A binder at this site has to cover greasy side chains while accommodating the charges beside them. The target, a NUDIX domain-containing protein from Bacillota, presents strands rich in aromatic and aliphatic residues, flanked by helices bearing acids and lysines. The binder is a 118-residue nanobody, numbered sequentially along its chain rather than by an antibody scheme. Every structure here, and every gain, loss or tie, is computed rather than measured.

Target sequence: MIRKSSALIINNNKMLVVKKKKNPTHYILPGGKIENSETPLDALKRELNEEINLNTVDNDFDFLGIFYTNSQFENSQLETYLFHLNNKKINGEIIIGREIGSYEWISLDDGQRSDLSSGITEFAIKEALKIGNKNDE

Starting nanobody: QVQLQESGGGLVQAGGSLRLSCAGSGRISGLYVVAWFRQAPGKEREFVSSINLVYDIIVYRDSVKGRFTIARDNAANAVYLQMNSLKPEDTAVYYCAAMDRDAREVYWGQGTQVTVSS

Backbone model:
Amino acid sequence: MIRKSSALIINNNKMLVVKKKKNPTHYILPGGKIENSETPLDALKRELNEEINLNTVDNDFDFLGIFYTNSQFENSQLETYLFHLNNKKINGEIIIGREIGSYEWISLDDGQRSDLSSGITEFAIKEALKIGNKNDE
Amino acid sequence: QVQLQESGGGLVQAGGSLRLSCAGSGRISGLYVVAWFRQAPGKEREFVSSINLVYDIIVYRDSVKGRFTIARDNAANAVYLQMNSLKPEDTAVYYCAAMDRDAREVYWGQGTQVTVSS
């Protein structure tokens, strides 16, 4: 079991995704592995700082749930704690950290792209759409 | 602090059904996610299902999809897990857990035994 924390960062009906330099073929959500002594949110805050130079506090996030997907590369389950970055606006361009090769703001309609990780296609877009619908009400 | 109480466990034959309930003492105010976990003897505790009470996001473990249904009952201040088509491999102690906005605090119930005989 690989434990991860990931962020849904949504602006104008688009979702932020990143590519790591080590795996430049697929976009993933910002975030990363939870280290042994970290809570899921502490891991996410650390990864957002490292990956996109974003400093956050606990109150910036809403926990959405725990999602499970299979990793073909590691022959193991991925356990993802998914958080919505609700109370912090991202101003200007994303400043990527050294391990990130590129980023993109994808439309929530782009769920069929072959360059999106299973976490994005299997749960993240769907849940981002639910959040958008709640905000429109 | 929130106190959680599971109920509805018991012994059932394979193919049968049980409905588990997770009720909170007082209001479940400030909580975002209620989840069911289970633990069989000699195994690690594993995720079964969850519901996000703010966004209505529902997640199931693959092995229970189509057999189990999680839902909330706002009138009863409770979350339930309807378990249909039960199999012997579903035998475990089932725990409900509640998680707050930042998933920093996890509140556990004491567990309820589910035993599925062949």

Each candidate is made from, and compared with, the baseline: the best design so far. All mutations are in the binder.

V33, in the binder's CDR1, rests against target F63. In which direction, if any, does V33D move binding?

Prediction: Sharply downward. The candidate yields no reliable bound structure. A carboxylate beside a phenyl ring probably gives up water without finding a polar partner.

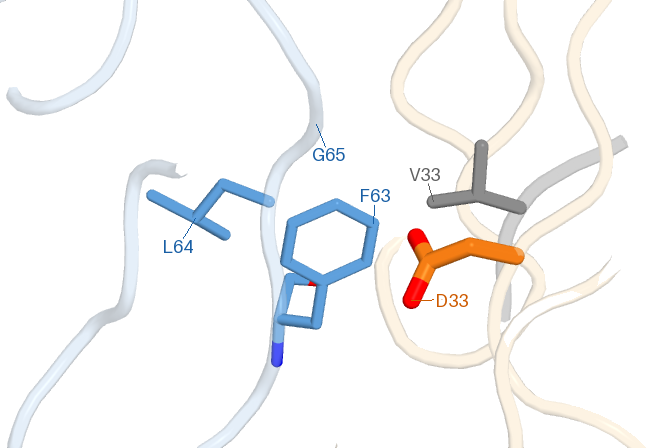
V33D near target F63, L64 and G65, with the old side chain gray, the new one orange and target residues blue. The close-ups each come from a single predicted structure, whose polar contacts are dashed; the description keeps to bonds found in a majority of the models.

In CDR3, R101 forms a salt bridge with target D62 and hydrogen bonds to target N59, F61 and F63. Binder D102 touches target L41 near the like-charged D58, while binder A103 contacts target F63 and F83. Would a candidate with R101N, D102K and A103S outcompete the baseline?

Prediction: No, it would plausibly lose by a wide margin. Its placement on the target is uncertain. Losing the salt bridge may matter, but the three mutations cannot be separated.

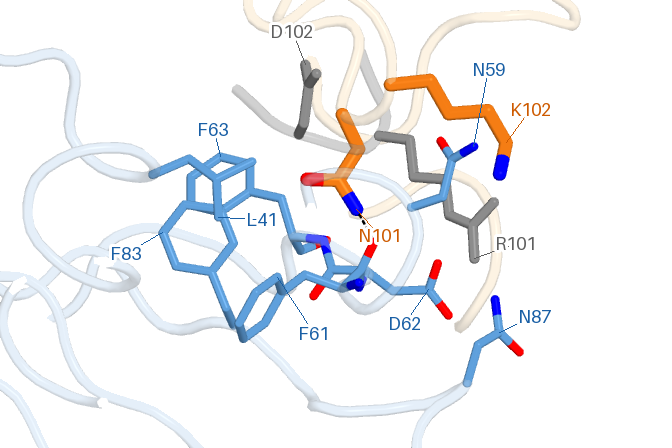
R101N and D102K near target L41, N59, F61, D62 and F63.

Would A103G alone, removing the methyl group that meets target F63 and F83, hurt how the nanobody sticks?

Prediction: No, there is likely no real effect. Glycine only grazes those rings, and binder R104 loses its salt bridge to target D42, but binder D102 gains a backbone hydrogen bond with target L41. These shifts may cancel out. The starting design remains the baseline.

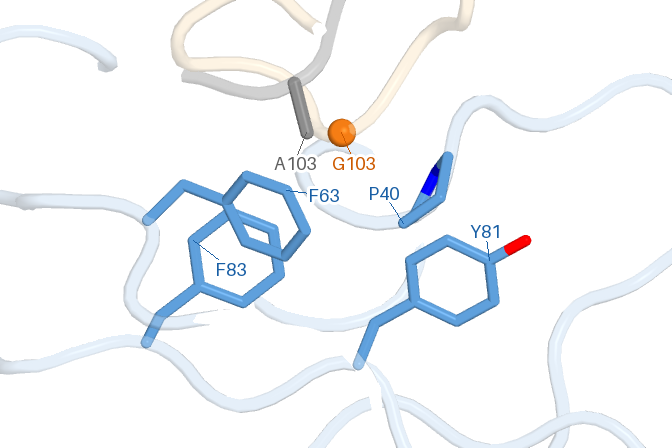
A103G near target P40, F63, Y81 and F83.

V59, in CDR2, lies against target F67. Does V59Y damage the interface?

Prediction: Yes, binding likely suffers badly. No dependable complex emerges, perhaps because tyrosine is too bulky for the space valine fills.

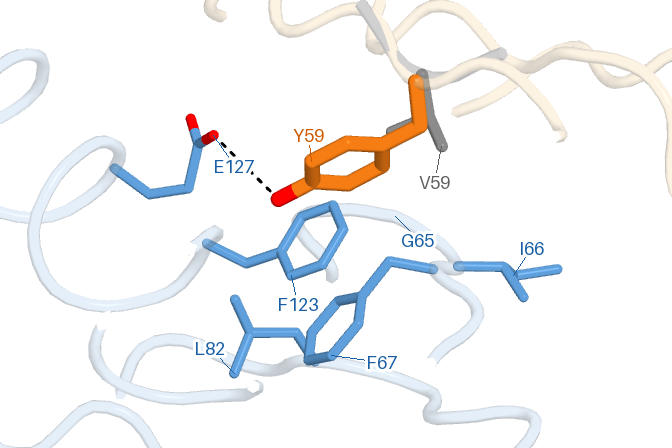
V59Y near target I66, F67 and E127.

Binder V54, in CDR2, just brushes target K134. In CDR3, M99 contacts target F63 and I66, and A103 contacts target F63 and F83. Which way does binding go with V54Y, M99L and A103G together?

Prediction: Upward, and this candidate becomes the baseline. Y54 lies along target K134 and hydrogen bonds to it through the backbone. L99 keeps only the F63 contact, G103 makes little contact, and binder Y32 shifts from target D62 to F63. Since A103G is neutral alone, the gain probably involves the other mutations, though neither is isolated.

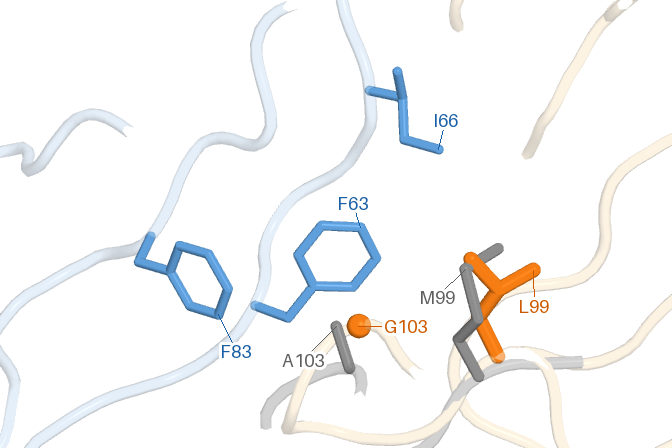
A103G and M99L near target F63, I66 and F83.

Binder D102 still sits against target L41 and near D58, while G103 skims target F63 and Y81. Would D102F with G103T outcompete the baseline?

Prediction: No, it would plausibly fall far behind. The model cannot settle on a binding mode. Enlarging adjacent residues may crowd CDR3, but either mutation could be responsible.

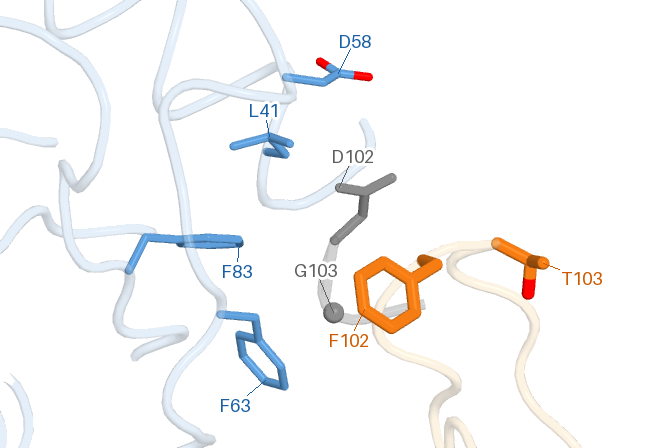
D102F and G103T, laid onto the baseline's pose, near target L41, D58, F63 and F83.

Would D102N hurt binding, given that the binder's aspartate touches target L41 with target D58 close by?

Prediction: No, it should actually help. Asparagine keeps the L41 contact and roughly the same shape, and removing the charge probably relieves repulsion from D58. D102N joins the baseline.

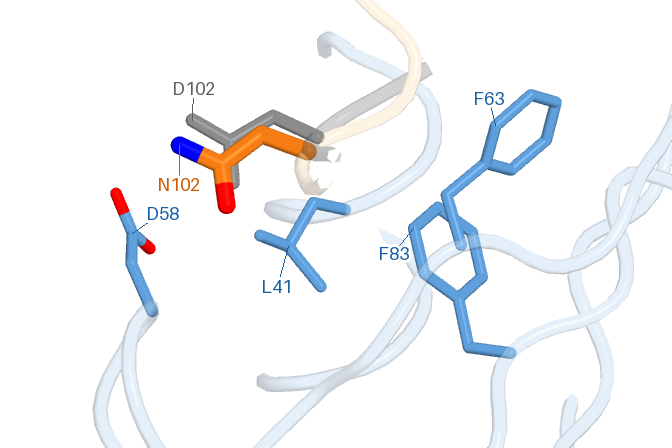
D102N near target L41, D58, F63 and F83.

Y32, in CDR1, now leans on target F63 and hydrogen bonds to its backbone, whereas R104, in CDR3, has no lasting target contact. Do Y32G and R104A damage the interface?

Prediction: Yes, binding likely suffers. Neither new residue holds on to the target, and binder R101 loses both its salt bridge to target D62 and its backbone bond with F63. The removed side chains may help position CDR3, though their separate roles are unresolved.

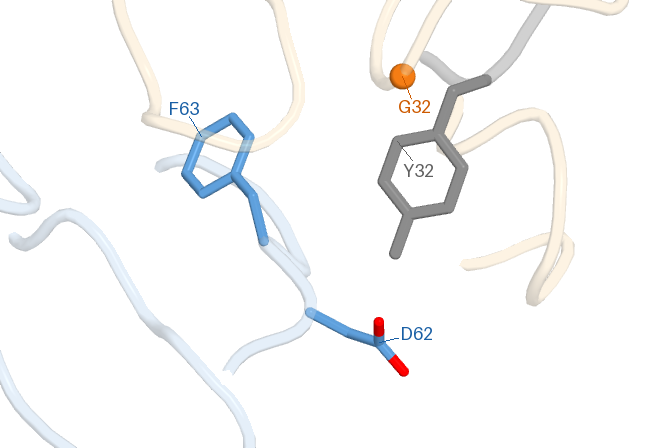
Y32G near target D62 and F63.

In the baseline, binder Y32 engages target F63, and binder R101 pairs with target D62 and the F63 backbone. In which direction do Y32H and R101F shift binding?

Prediction: Downward. H32 retains the F63 contacts and adds a hydrogen bond to target D62. F101 keeps the backbone bond but cannot form a salt bridge, which makes the lost charge pair the likelier cause.

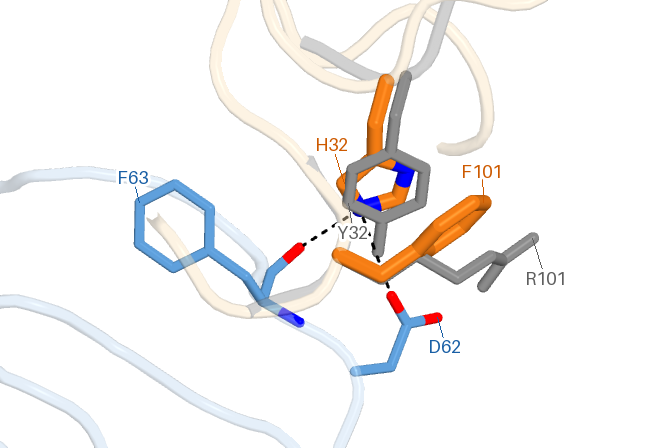
R101F and Y32H near target D62 and F63.

N52, in CDR2, hydrogen bonds to the backbone of target F63 and L64, while D100, in CDR3, hardly reaches target F63. Would N52H with D100T outcompete the baseline?

Prediction: Yes, plausibly it would, so both mutations are carried forward. H52 keeps the bond to F63 and sets its ring against L64, and T100 makes no persistent contact. Binder N102 now touches target D58 and binder R104 reaches target T39 and L41, although binder Y32 lets go of F63. The added packing or the removal of an acid from CDR3 could explain the gain.

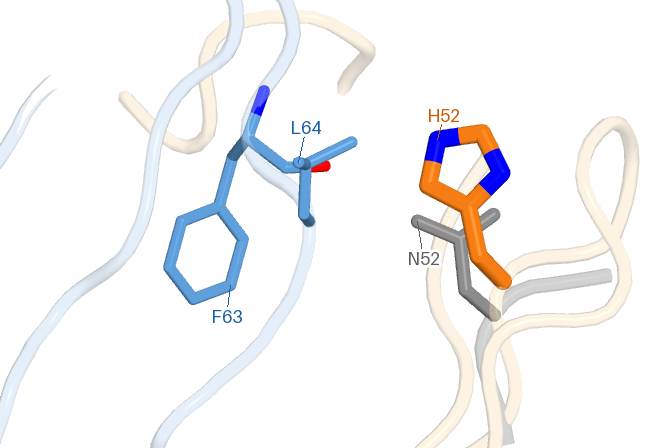
N52H near target F63 and L64.

Binder H52 now bonds to the target's F63 backbone and touches L64, and binder R101 keeps its salt bridge with target D62. Would H52V and R101L hurt binding?

Prediction: Yes, they are expected to hurt a great deal. V52 still touches L64, and L101 still contacts D62 and bonds to the F63 backbone. However, the hydrogen bond from position 52 and the salt bridge are gone, suggesting that nonpolar contact cannot replace at least one of them.

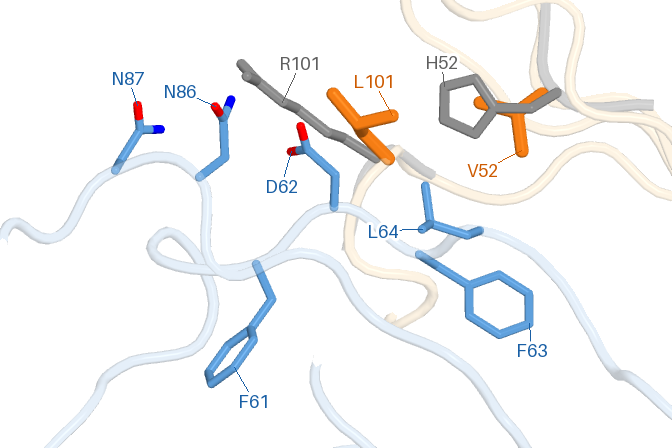
R101L and H52V near target D62, F63 and L64.

Binder N102 nestles against target L41 and D58. Does N102L damage the interface?

Prediction: Yes, binding likely suffers severely. Leucine touches the same residues. Elsewhere, binder Y55 loses its hydrogen bond to target D62, while binder R101 gains bonds to target N59 and F61. These contacts do not readily explain so large a drop, though a greasy group may be a poor neighbor for the D58 carboxylate.

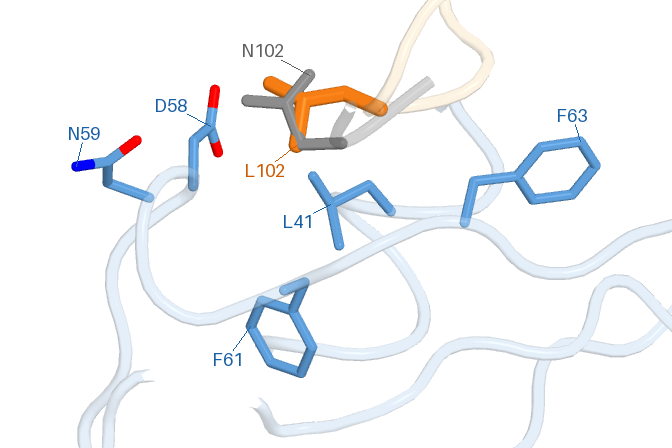
N102L near target L41, D58, N59 and F63.

Binder Y54 lies along target K134, and binder G103 is only just within reach of target F63. Which way does binding move with Y54R and G103A?

Prediction: Downward. R54 trades the K134 contact for a hydrogen bond to target N135, and A103 regains target F63 and F83. Binder Y55 loses its bond to target D62, and binder N102 leaves target D58. Alanine and glycine tie at 103 in the starting design, so suspicion falls on R54, which brings positive charge near a lysine.

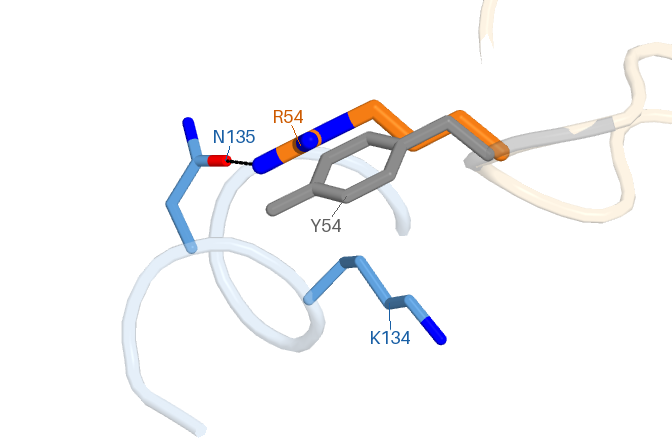
Y54R near target K134 and N135.

D56, in CDR2, hydrogen bonds through its backbone to target K130. Would D56W outcompete the baseline?

Prediction: Plausibly not; they look evenly matched. Tryptophan makes only glancing contact with K130, and the bond is lost, suggesting that this position contributes little. The baseline keeps D56.

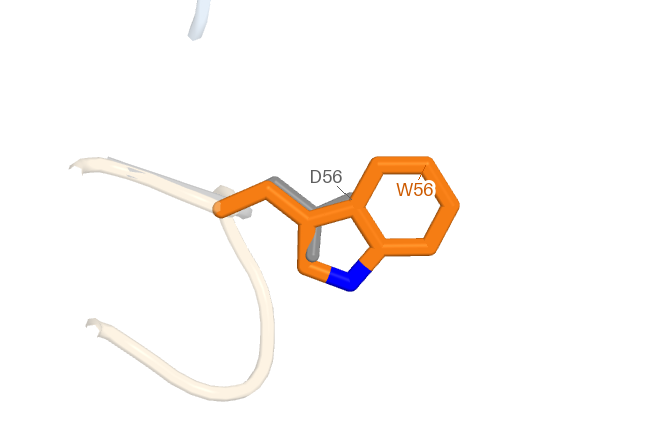
D56W, with no target residue close enough to be drawn.

Would H52I hurt binding, by replacing the histidine that bonds to the target's F63 backbone and touches L64?

Prediction: Yes, it is expected to hurt greatly. Isoleucine keeps the L64 contact but cannot make the hydrogen bond. Binder V33, D56 and I57 also lose contact with target F63, K130 and L64, respectively. This single mutation suggests that a polar group at 52 anchors the surrounding interface.

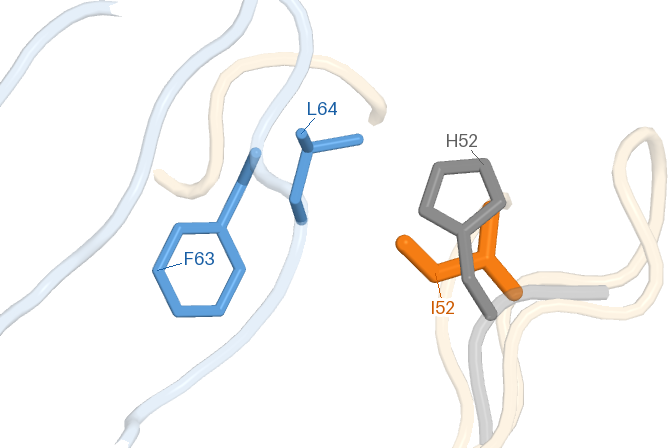
H52I near target F63 and L64.

Binder H52 engages target F63 and L64, while binder I58, also in CDR2, and G103 merely graze target K130 and F63, respectively. Do H52Y, I58Y and G103D damage the interface?

Prediction: Yes, binding likely suffers heavily. No trustworthy docked arrangement is found. Tyrosine may be too long for position 52, and aspartate may be ill suited beside F63, but no one mutation can be blamed.

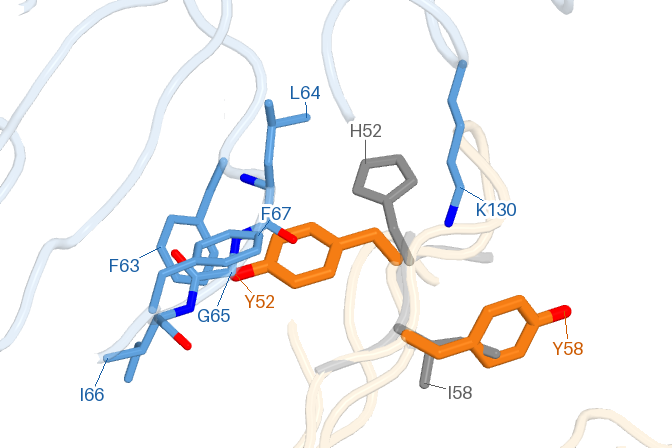
H52Y and I58Y, laid onto the baseline's pose, near target F63, L64, F67 and K130.

The best design overall carries N52H, V54Y, M99L, D100T, D102N and A103G. Its interface is modelled with confidence, and it is predicted to bind far better than the starting nanobody.

Final nanobody: QVQLQESGGGLVQAGGSLRLSCAGSGRISGLYVVAWFRQAPGKEREFVSSIHLYYDIIVYRDSVKGRFTIARDNAANAVYLQMNSLKPEDTAVYYCAALTRNGREVYWGQGTQVTVSS

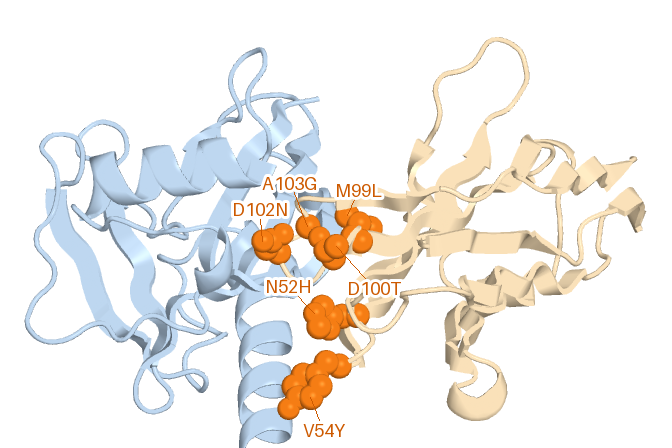
The final complex, with the target pale blue, the binder pale orange and side chains that differ from the start as orange spheres.

The predictions favor a binder that covers the target's strand around F63 while satisfying its polar groups. Compact nonpolar residues suit binder positions 33 and 59, against target F63 and F67, and leucine at 99 also meets F63. Position 52 appears to need a modestly sized hydrogen-bonding side chain, histidine or asparagine, for the F63 backbone. Position 102 does best with neutral, polar asparagine beside target L41 and D58. Arginine at 101, paired with target D62, and tyrosine at 54, along target K134, look worth keeping, although both are only varied alongside other mutations.

Binder F47, Y55, I57 and R104 complete the modelled interface, with Y55 linking target D62 and L64 to the helix bearing I131 and K134. Position 103 accepts glycine or alanine, and 56 tolerates tryptophan. The predictions argue against an acid at 33, tyrosine at 59, an aliphatic residue at 52, and either an acid or leucine at 102.